The target is Usherin from Trichinella, and the sequence used here may be a single domain of it. Its binding site consists mostly of loops, with a short helical stretch and a few strand residues.

Target sequence: MLLTVIITRFVASQQTCRGYPYDPKILKCCADYELCPLSKRISHKCCGKRCYSEGNSMCCNRRLVDKCSQFYAACCGYRCYKSDQQLCCDEAILPRCAPAAGCCGRSCIDLDRQICCQGRPVTRCAHGSNAKCCGDRCYDASTQTCSL

Starting binder, a 75-residue minibinder: NSDEEEIEQQLAQAKKRKKKGLEKYKKLVVEEGLYSEDLEEEFISFMAWLREQIARLEKKLKKVRKENKKRKKKQ

Structure prediction before any mutation:
């Protein structure tokens, strides 16, 4: 009993990747497929079952993608875009239309000048959260109410 | 006040992103040895872009705080 427990614990503690033993102190296994270094100096991560270096690649929805920028890179679906120049709206990459850009459907709007009502851009009629939609029109919630 | 809190969160995120960007650049250059003129130009551009965003948010926050102070006195 005691000897069996010791042998079982030793065998159960050995980690494998696609059936191959590996040292979990220096490697990790990406979804039982590919070994990936645990190096602190050069960062590696799993993207699904693939190992990648964060310096060269990024993971978009479990699919490996080449980085398009070291500092501006972001995912839009399975594509990399540069967030200083572009915006992601419903998985469509759009040119950034303003420093404070937002999505209104698949269109870019300037959040300092516009809000999105029923999927259409409308001119902002009040500061901050006081600009609200009443149907397809903007109203000032600080002085008015919406009755639809 | 919810507008103030939203701007404060955006400002904190921008400052955190600036700190993380500096740490990333140091790691790429010093630890990984990946210096290039293109990397340096992108880093300089990124830090300048964040400074502009932080300045814009600070201006917005100042305006919102002034407006909220007026509303508190009327209430």
């Amino acid at each position: 009993m005691l000897l069996t427990v010791i042998i079982t614990r030793f065998v159960a503690s050995q980690q494998t990747c696609r059936g191959y033993p590996y040292d979990p102190k220096i490697l990790k296994c990406c979804a039982d497929y590919e070994l990936c270094p645990l190096s602190k100096r050069i960062s590696h991560k799993c993207c699904g079952k693939r190992c990648y270096s964060e310096g060269n690649s990024m993971c978009c929805n479990r699919r490996l993608v080449d980085k398009c920028s070291q500092f501006y890179a972001a995912c839009c679906g399975y594509r990399c875009y540069k967030s200083d120049q572009q915006l992601c709206c419903d998985e469509a990459i759009l040119p950034r239309c303003a420093p404070a850009a937002g999505c209104c459907g698949r269109s870019c709007i300037d959040l300092d000048r516009q809000i999105c009502c029923q999927g259409r851009p409308v001119t902002r009629c009040a500061h901050g959260s006081n600009a609200k939609c009443c149907g397809d029109r903007c109203y000032d919630a600080s002085t008015q109410t919406c009755s639809l | 006040n919810s507008d103030e809190e939203e701007i404060e969160q955006q400002l904190a995120q921008a400052k955190k992103r600036k700190k993380k960007g500096l740490e990333k650049y140091k790691k790429l250059v010093v630890e990984e040895g990946l210096y290039s003129e293109d990397l340096e130009e992108e880093f300089i551009s990124f830090m300048a872009w964040l400074r502009e965003q932080i300045a814009r948010l600070e201006k917005k926050l100042k305006k919102v705080r002034k407006e909220n102070k007026k509303r508190k006195k009327k209430q």

Nothing was measured experimentally; all structures and binding outcomes are computational predictions.

At the start, two binder helices met the target loop running from Ser69 to Tyr72. The binder's Lys24 and Tyr25, on the first helix, and Glu42, Phe43 and Phe46, on the second, surrounded target Phe71. Elsewhere, binder Asp3 reached target Ser129, and binder Lys60 formed a salt bridge with target Asp112. Each variant was built on and compared with the current lead, the best design up to that point.

The first variant changed aspartate 3 to tyrosine and lysine 63 to leucine. Predicted binding was weaker. Asp3 had hydrogen-bonded to both the backbone and side chain of target Ser129, whereas tyrosine only rested against target His127 and Gly128. Position 63 had no stable contact either way, so the lost hydrogen bonds were the likelier cause.

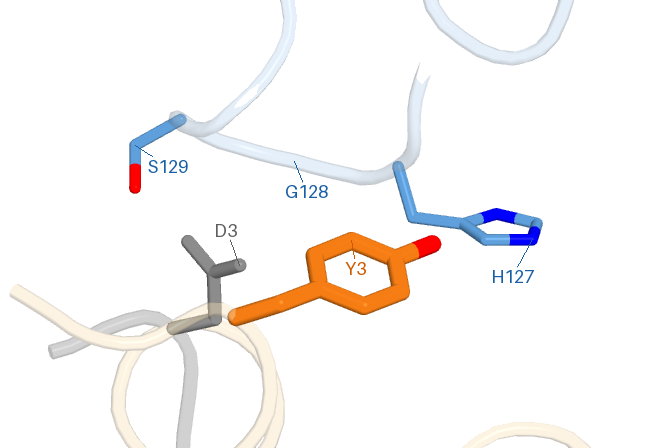
Aspartate 3 to tyrosine beside target His127, Gly128 and Ser129, with the old side chain gray, the new one orange and target residues blue. Here and below, any dashes link polar atoms that lie close in one sampled model; some don't hold up in repeat predictions, and the text doesn't count them.

Leucine 28 to isoleucine with glutamate 42 to threonine scored far below the current lead, and the binder could not be placed reliably. Glu42 had hydrogen-bonded to target Ser69 and the backbone of Gln70 and Phe71, a network that threonine is probably too short to reproduce. Leu28 had only grazed target Gln70, though its edit may also have mattered.

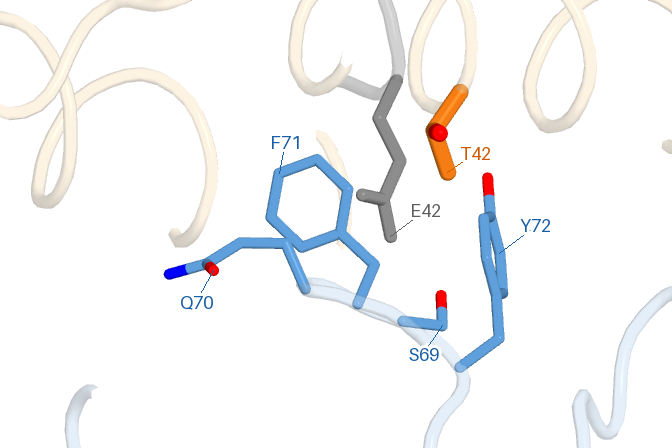
Glutamate 42 to threonine, with target Ser69, Gln70, Phe71 and Tyr72.

The next variant combined tyrosine 25 to histidine, glutamate 42 to lysine and phenylalanine 43 to threonine. The calculation strongly disfavored it and found no dependable binding arrangement. All three original residues had touched target Phe71. Shrinking two aromatic side chains while reversing a charge plausibly dismantled the pocket around that ring.

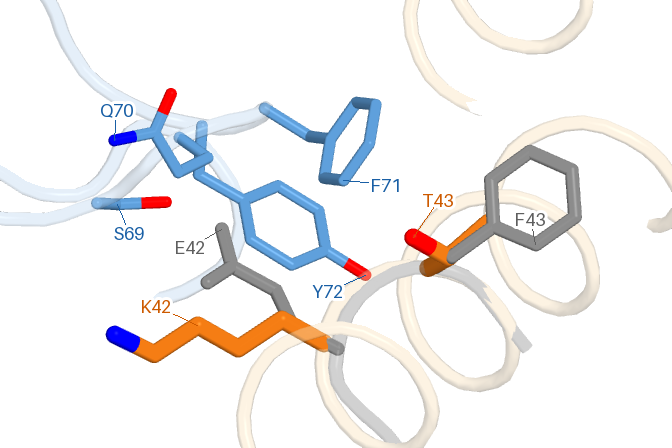
Glutamate 42 to lysine and phenylalanine 43 to threonine, overlaid on the earlier pose beside target Ser69 through Tyr72.

Changing phenylalanine 46 to glycine and glutamate 67 to tyrosine made the design less likely to bind, by the model. Glycine kept a backbone hydrogen bond to target Tyr72 but had no ring to lay against it or Phe71. Tyr67 found no lasting partner. Other contacts shifted, with binder Leu50 reaching Tyr72 as Glu42 left it, apparently without making up for the missing ring.

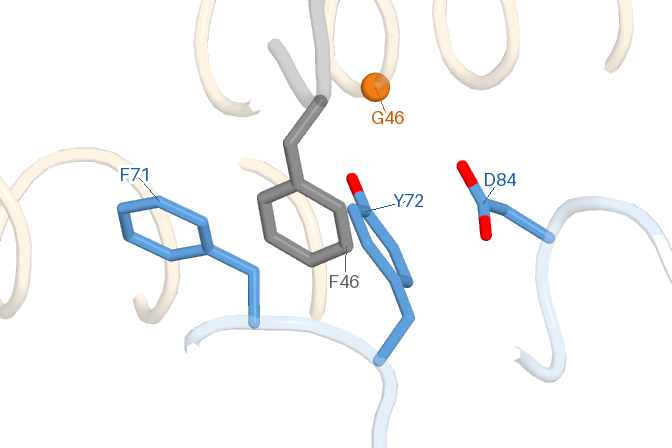
Phenylalanine 46 to glycine near target Phe71, Tyr72 and Asp84.

Arginine 17 to lysine, lysine 27 to alanine and lysine 72 to alanine came together. Predicted binding was stronger, and this variant became the current lead. Lys27 had hydrogen-bonded to the backbone of target Lys40 and Arg41; alanine instead made a nonpolar contact with target Ile42. Binder Glu31 gained a salt bridge to Arg41, and binder Leu28 settled against target Gln70. The smaller side chain may have let the first helix fit better. Neither Lys17 nor Ala72 held a contact, but the three edits were not tested separately.

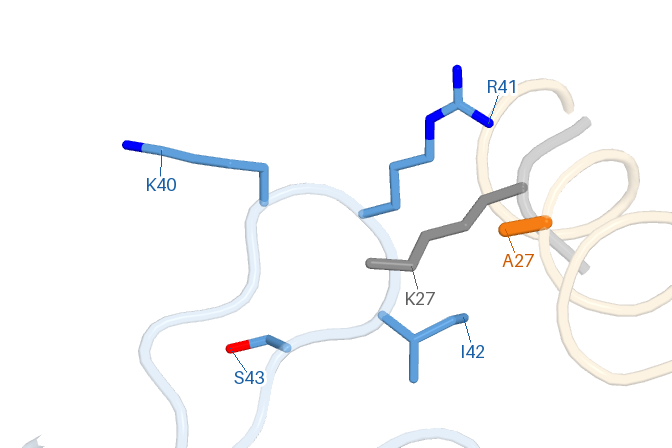
Lysine 27 to alanine, with target Lys40, Arg41, Ile42 and Ser43.

With serine 2 to threonine and aspartate 3 to leucine, the design scored below the current lead. Position 2 had little contact to lose. Leucine touched target Gly128, but its hydrocarbon side chain could not replace the hydrogen bonds to Ser129, again suggesting that this loop rewarded a polar partner.

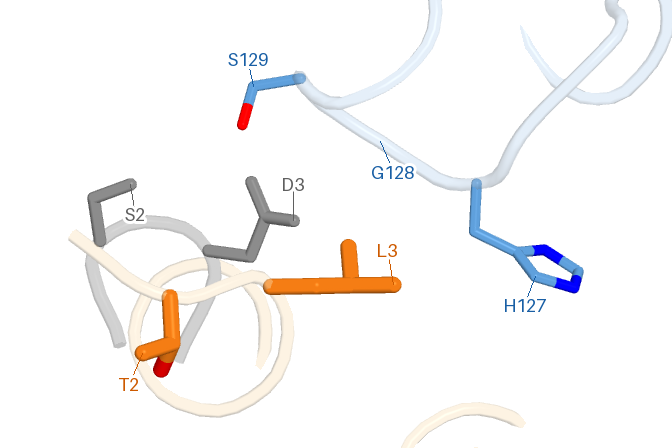
Serine 2 to threonine and aspartate 3 to leucine near target His127, Gly128 and Ser129.

Aspartate 3 to isoleucine, tyrosine 25 to valine and glutamine 53 to tryptophan gave much weaker predicted binding. No trustworthy pose emerged. The edits removed the carboxylate that bonded to target Ser129, took a ring away from target Phe71 and added bulk near target Pro99. Any of these could have contributed.

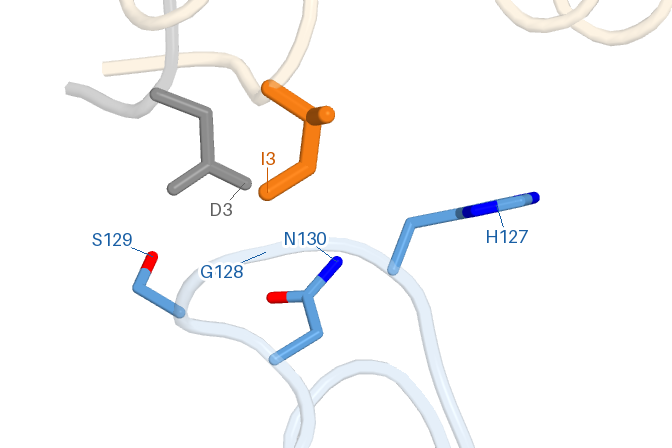
Aspartate 3 to isoleucine beside target His127 through Asn130.

Phenylalanine 43 to isoleucine was paired with phenylalanine 46 to lysine. By the model, this variant was far less likely to bind, and its placement was uncertain. Both rings had lain against target Phe71, and Phe46 against Tyr72 too. A branched side chain and a charged one presumably matched that aromatic surface poorly.

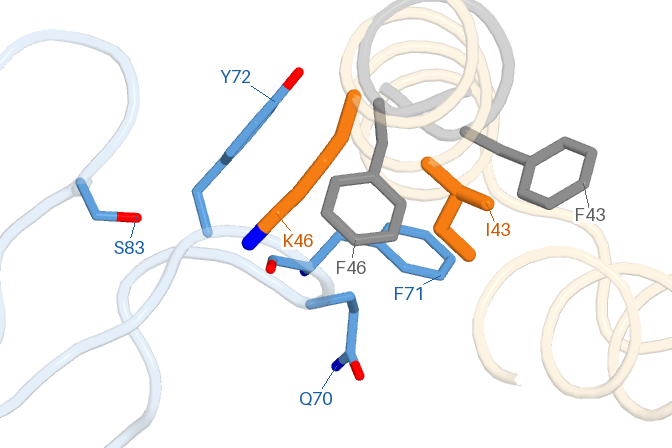
Phenylalanine 43 to isoleucine and phenylalanine 46 to lysine, superimposed on the earlier pose with target Gln70, Phe71, Tyr72 and Ser83.

Glycine 21 to tryptophan plus glutamate 31 to tryptophan was heavily disfavored by the calculation. Trp21 reached target Phe71 and Trp31 lay against target Arg41, but the salt bridge to Arg41 disappeared, and binder Lys24 lost its hold on target Gln70 and Phe71. The added bulk seemed to cost more than its new contacts supplied.

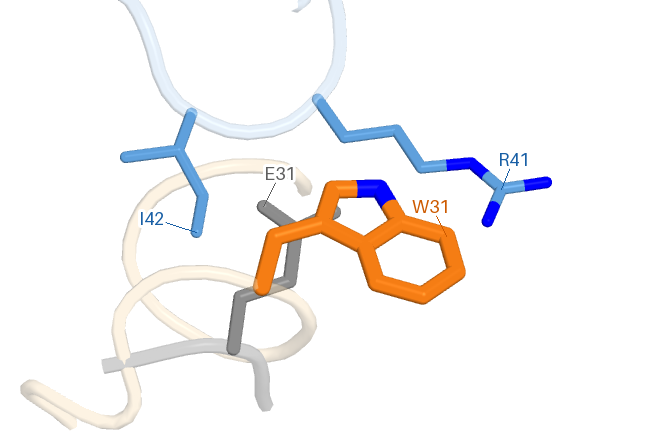
Glutamate 31 to tryptophan beside target Arg41 and Ile42.

A variant carrying lysine 24 to arginine and glutamate 42 to glutamine scored far below the current lead. Arginine added hydrogen bonds to target Glu54 and Gln70, yet kept a positive charge near target Lys67. Glutamine lost the bonds to target Ser69 and the Phe71 backbone. Since glutamine is about the size of glutamate, this hinted that the loop needed the carboxylate, with its two hydrogen-bond-accepting oxygens.

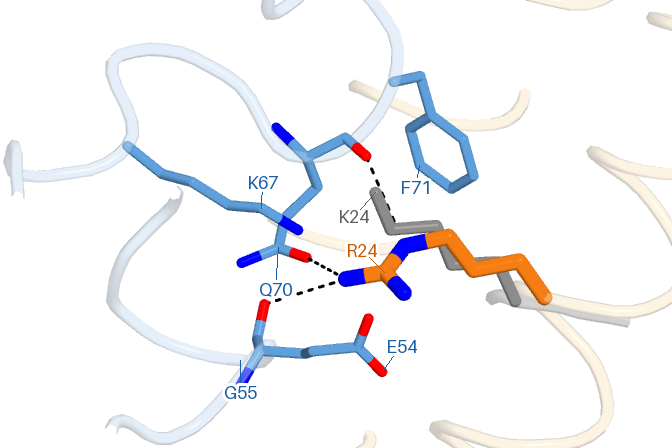
Lysine 24 to arginine among target Glu54, Gly55, Lys67, Gln70 and Phe71.

After aspartate 3 to glycine and leucine 39 to glutamate, predicted binding was far weaker, with no convincing complex. Glycine had no side chain to offer target Ser129. The other edit put a charge where leucine had leaned on target Gln70, one helical turn from the binder's own Glu42, which may have compounded the loss.

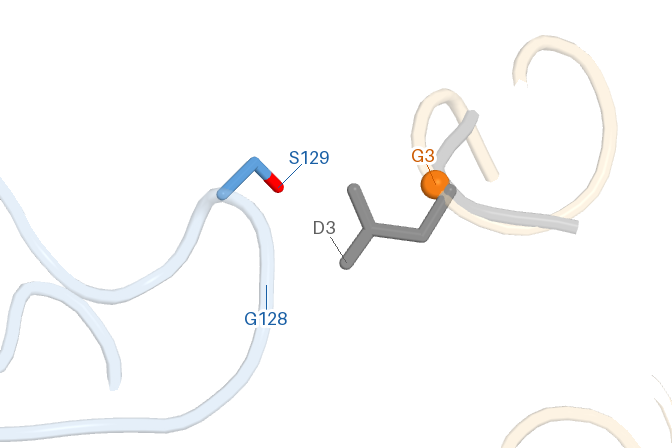
Aspartate 3 to glycine, overlaid on the earlier pose near target Gly128 and Ser129.

Glutamate 31 to glutamine and glutamate 42 to phenylalanine left the design much less likely to bind, according to the model, which could not settle on a pose. Neutral glutamine cannot form a salt bridge with target Arg41, and a phenyl ring cannot replace Glu42's hydrogen bonds. Having aromatic neighbors apparently did not make position 42 a place for another ring.

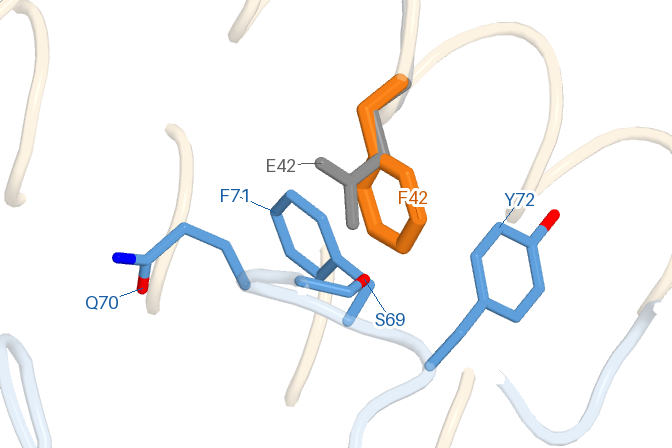
Glutamate 42 to phenylalanine, placed on the earlier pose with target Ser69 through Tyr72.

Lysine 24 to leucine was combined with phenylalanine 46 to tyrosine. The calculation favored the pair, and both edits were carried forward. Leucine gave up a hydrogen bond to the backbone of target Gln70, but stayed against Phe71 and removed the positive charge near target Lys67. Binder Leu39 also gained contact with Phe71. Tyr46 kept the same partners as phenylalanine. Less repulsion and better nonpolar enclosure could explain the gain, although tyrosine may have contributed.

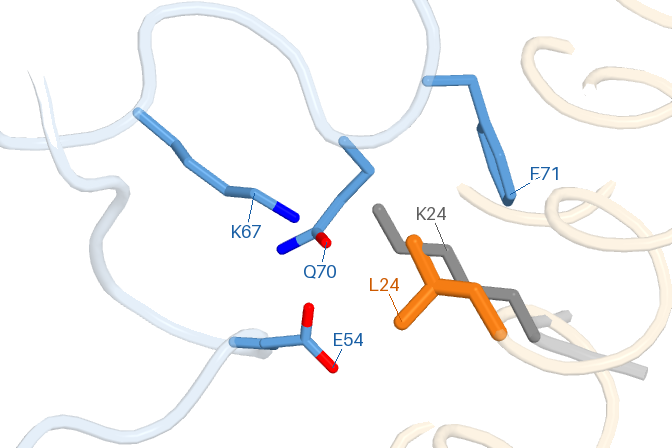
Lysine 24 to leucine, with target Glu54, Lys67, Gln70 and Phe71.

Leucine 39 to alanine with phenylalanine 43 to tyrosine weakened predicted binding. Leucine had covered target Gln70 and Phe71, while alanine scarcely reached Phe71. Tyr43 retained its contact with that ring, so thinner packing at position 39 was a reasonable explanation. Binder Glu31 also lost its packing against target Arg41.

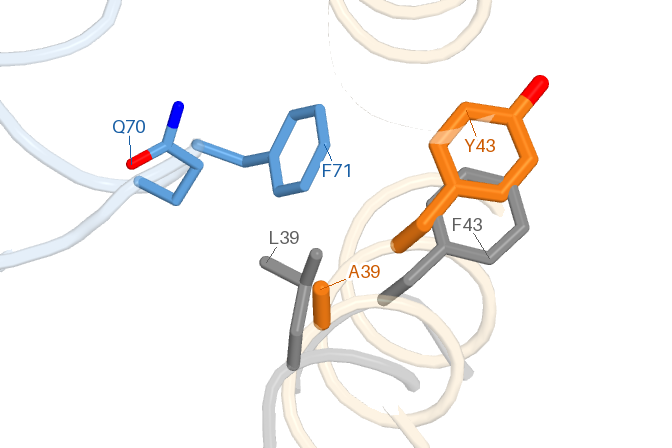
Leucine 39 to alanine and phenylalanine 43 to tyrosine beside target Gln70 and Phe71.

Next came serine 2 to arginine and glutamate 42 to glycine, which scored far below the current lead. Arg2 made no persistent contact. Gly42 merely brushed target Phe71, with all of glutamate's hydrogen bonds gone. That loss probably dominated, and glycine may also have loosened the second helix.

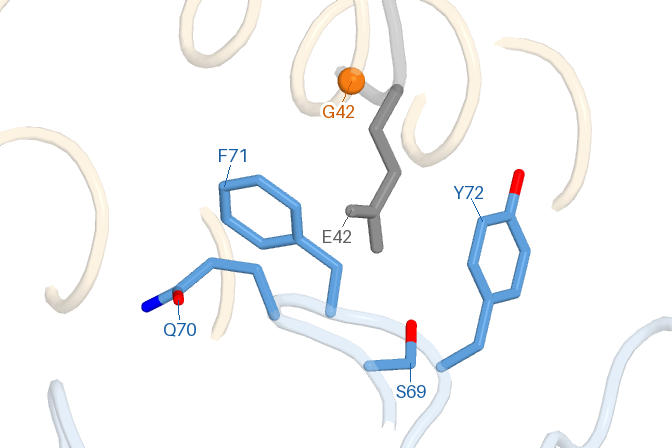
Glutamate 42 to glycine facing target Ser69 through Tyr72.

For leucine 28 to isoleucine with glutamate 32 to tryptophan, predicted binding was much weaker and the pose unresolved. Leu28 had rested on target Gln70, while Glu32 had no regular partner in the current lead. Isoleucine branches close to the backbone and may have fitted poorly, or tryptophan may have been too large.

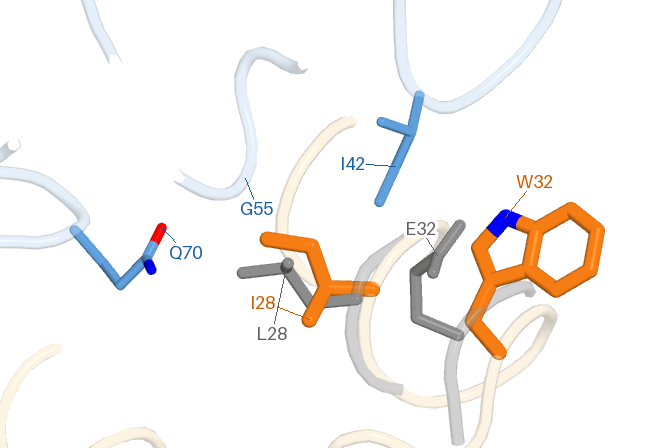
Leucine 28 to isoleucine and glutamate 32 to tryptophan, overlaid on the earlier pose with target Ile42, Gly55 and Gln70.

Aspartate 3 to histidine and tyrosine 46 to phenylalanine were together disfavored by the calculation. Histidine touched target Ser129 without hydrogen-bonding to it, while the restored phenylalanine kept the contacts with target Phe71 and Tyr72. This pointed toward position 3, leaving the value of the Tyr46 hydroxyl unsettled.

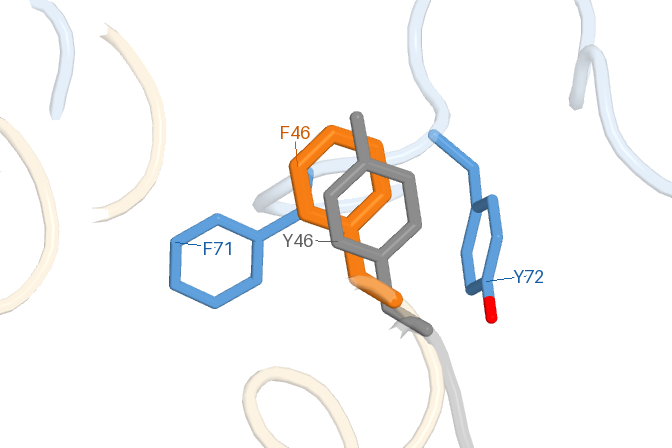
Tyrosine 46 to phenylalanine against target Phe71 and Tyr72.

Glutamate 32 to serine and glutamine 53 to valine made binding far less likely, by the model. Neither position consistently touched the target before or after, so the contacts did not explain the result. Both new residues generally favor helices less than those they replaced, which is one possible cause.

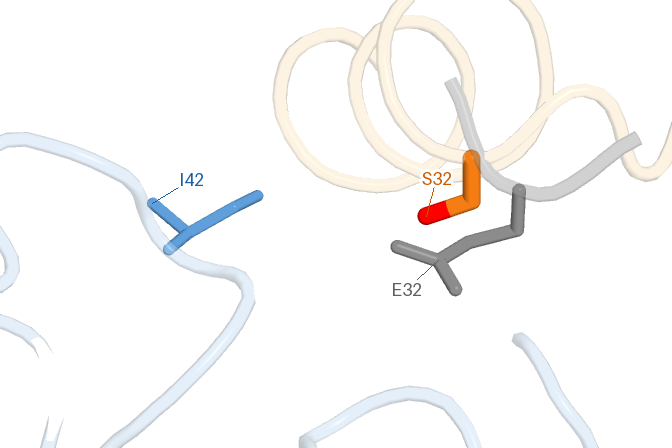
Glutamate 32 to serine, with target Ile42.

Glutamine 9 to arginine with glutamate 67 to glutamine scored above the current lead and replaced it. Neither new residue held a target contact. Elsewhere, binder Glu31 traded its salt bridge with target Arg41 for contact with Lys40 and a hydrogen bond to the Ser43 backbone, and binder Glu32 also bonded to target Ser43. Both edits made the binder more positive, but any link to that rearrangement appeared indirect.

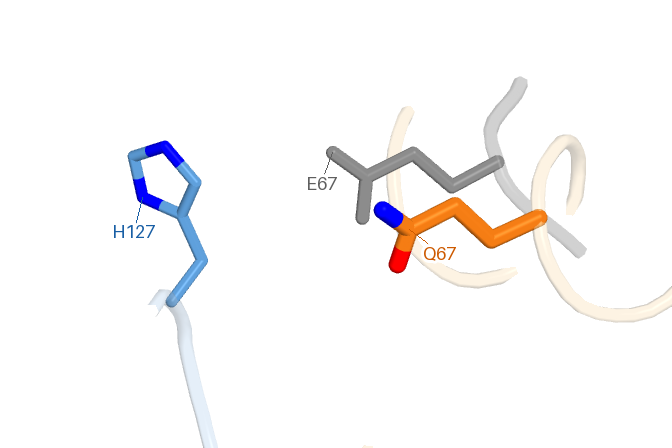
Glutamate 67 to glutamine near target His127.

That last variant was the best overall, with much stronger predicted binding than the starting design. It carried Arg9, Lys17, Leu24, Ala27, Tyr46, Gln67 and Ala72.

Final sequence: NSDEEEIERQLAQAKKKKKKGLELYKALVVEEGLYSEDLEEEFISYMAWLREQIARLEKKLKKVRKQNKKRAKKQ

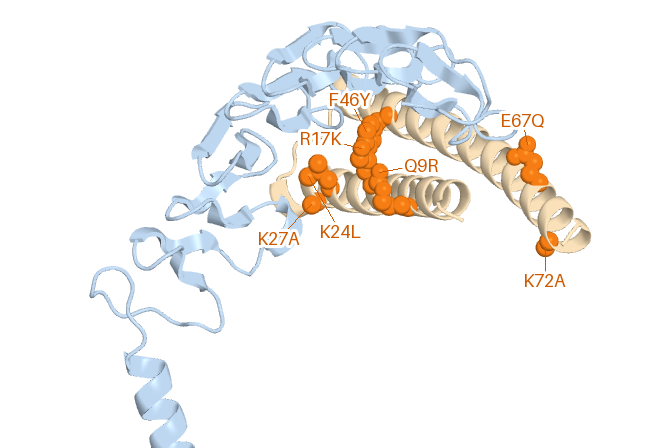
The final complex, with the target pale blue, the binder pale orange and side chains that differ from the start as orange spheres.

For this target, the predictions favor a binder that encloses target Phe71 and Tyr72 with nonpolar and aromatic side chains: leucine at binder positions 24 and 39, and rings at 25, 43 and 46. They also favor glutamate at 42 to hydrogen-bond with the same loop, and aspartate at 3 for target Ser129. Every variant that replaced either acid scored lower, far lower for Glu42, although other edits always accompanied them.

Along the first helix, the predictions favor a small residue at 27 against target Ile42, leucine at 28 against target Gln70, and glutamates at 31 and 32 near target Ser43. Binder Trp49, against target Tyr72, and Lys60, paired with target Asp112, stayed in the interface but were never varied. The calculations argue against a positive charge beside target Lys67, smaller or newly charged residues at 25, 39, 43 and 46, and tryptophan added around the site for bulk alone.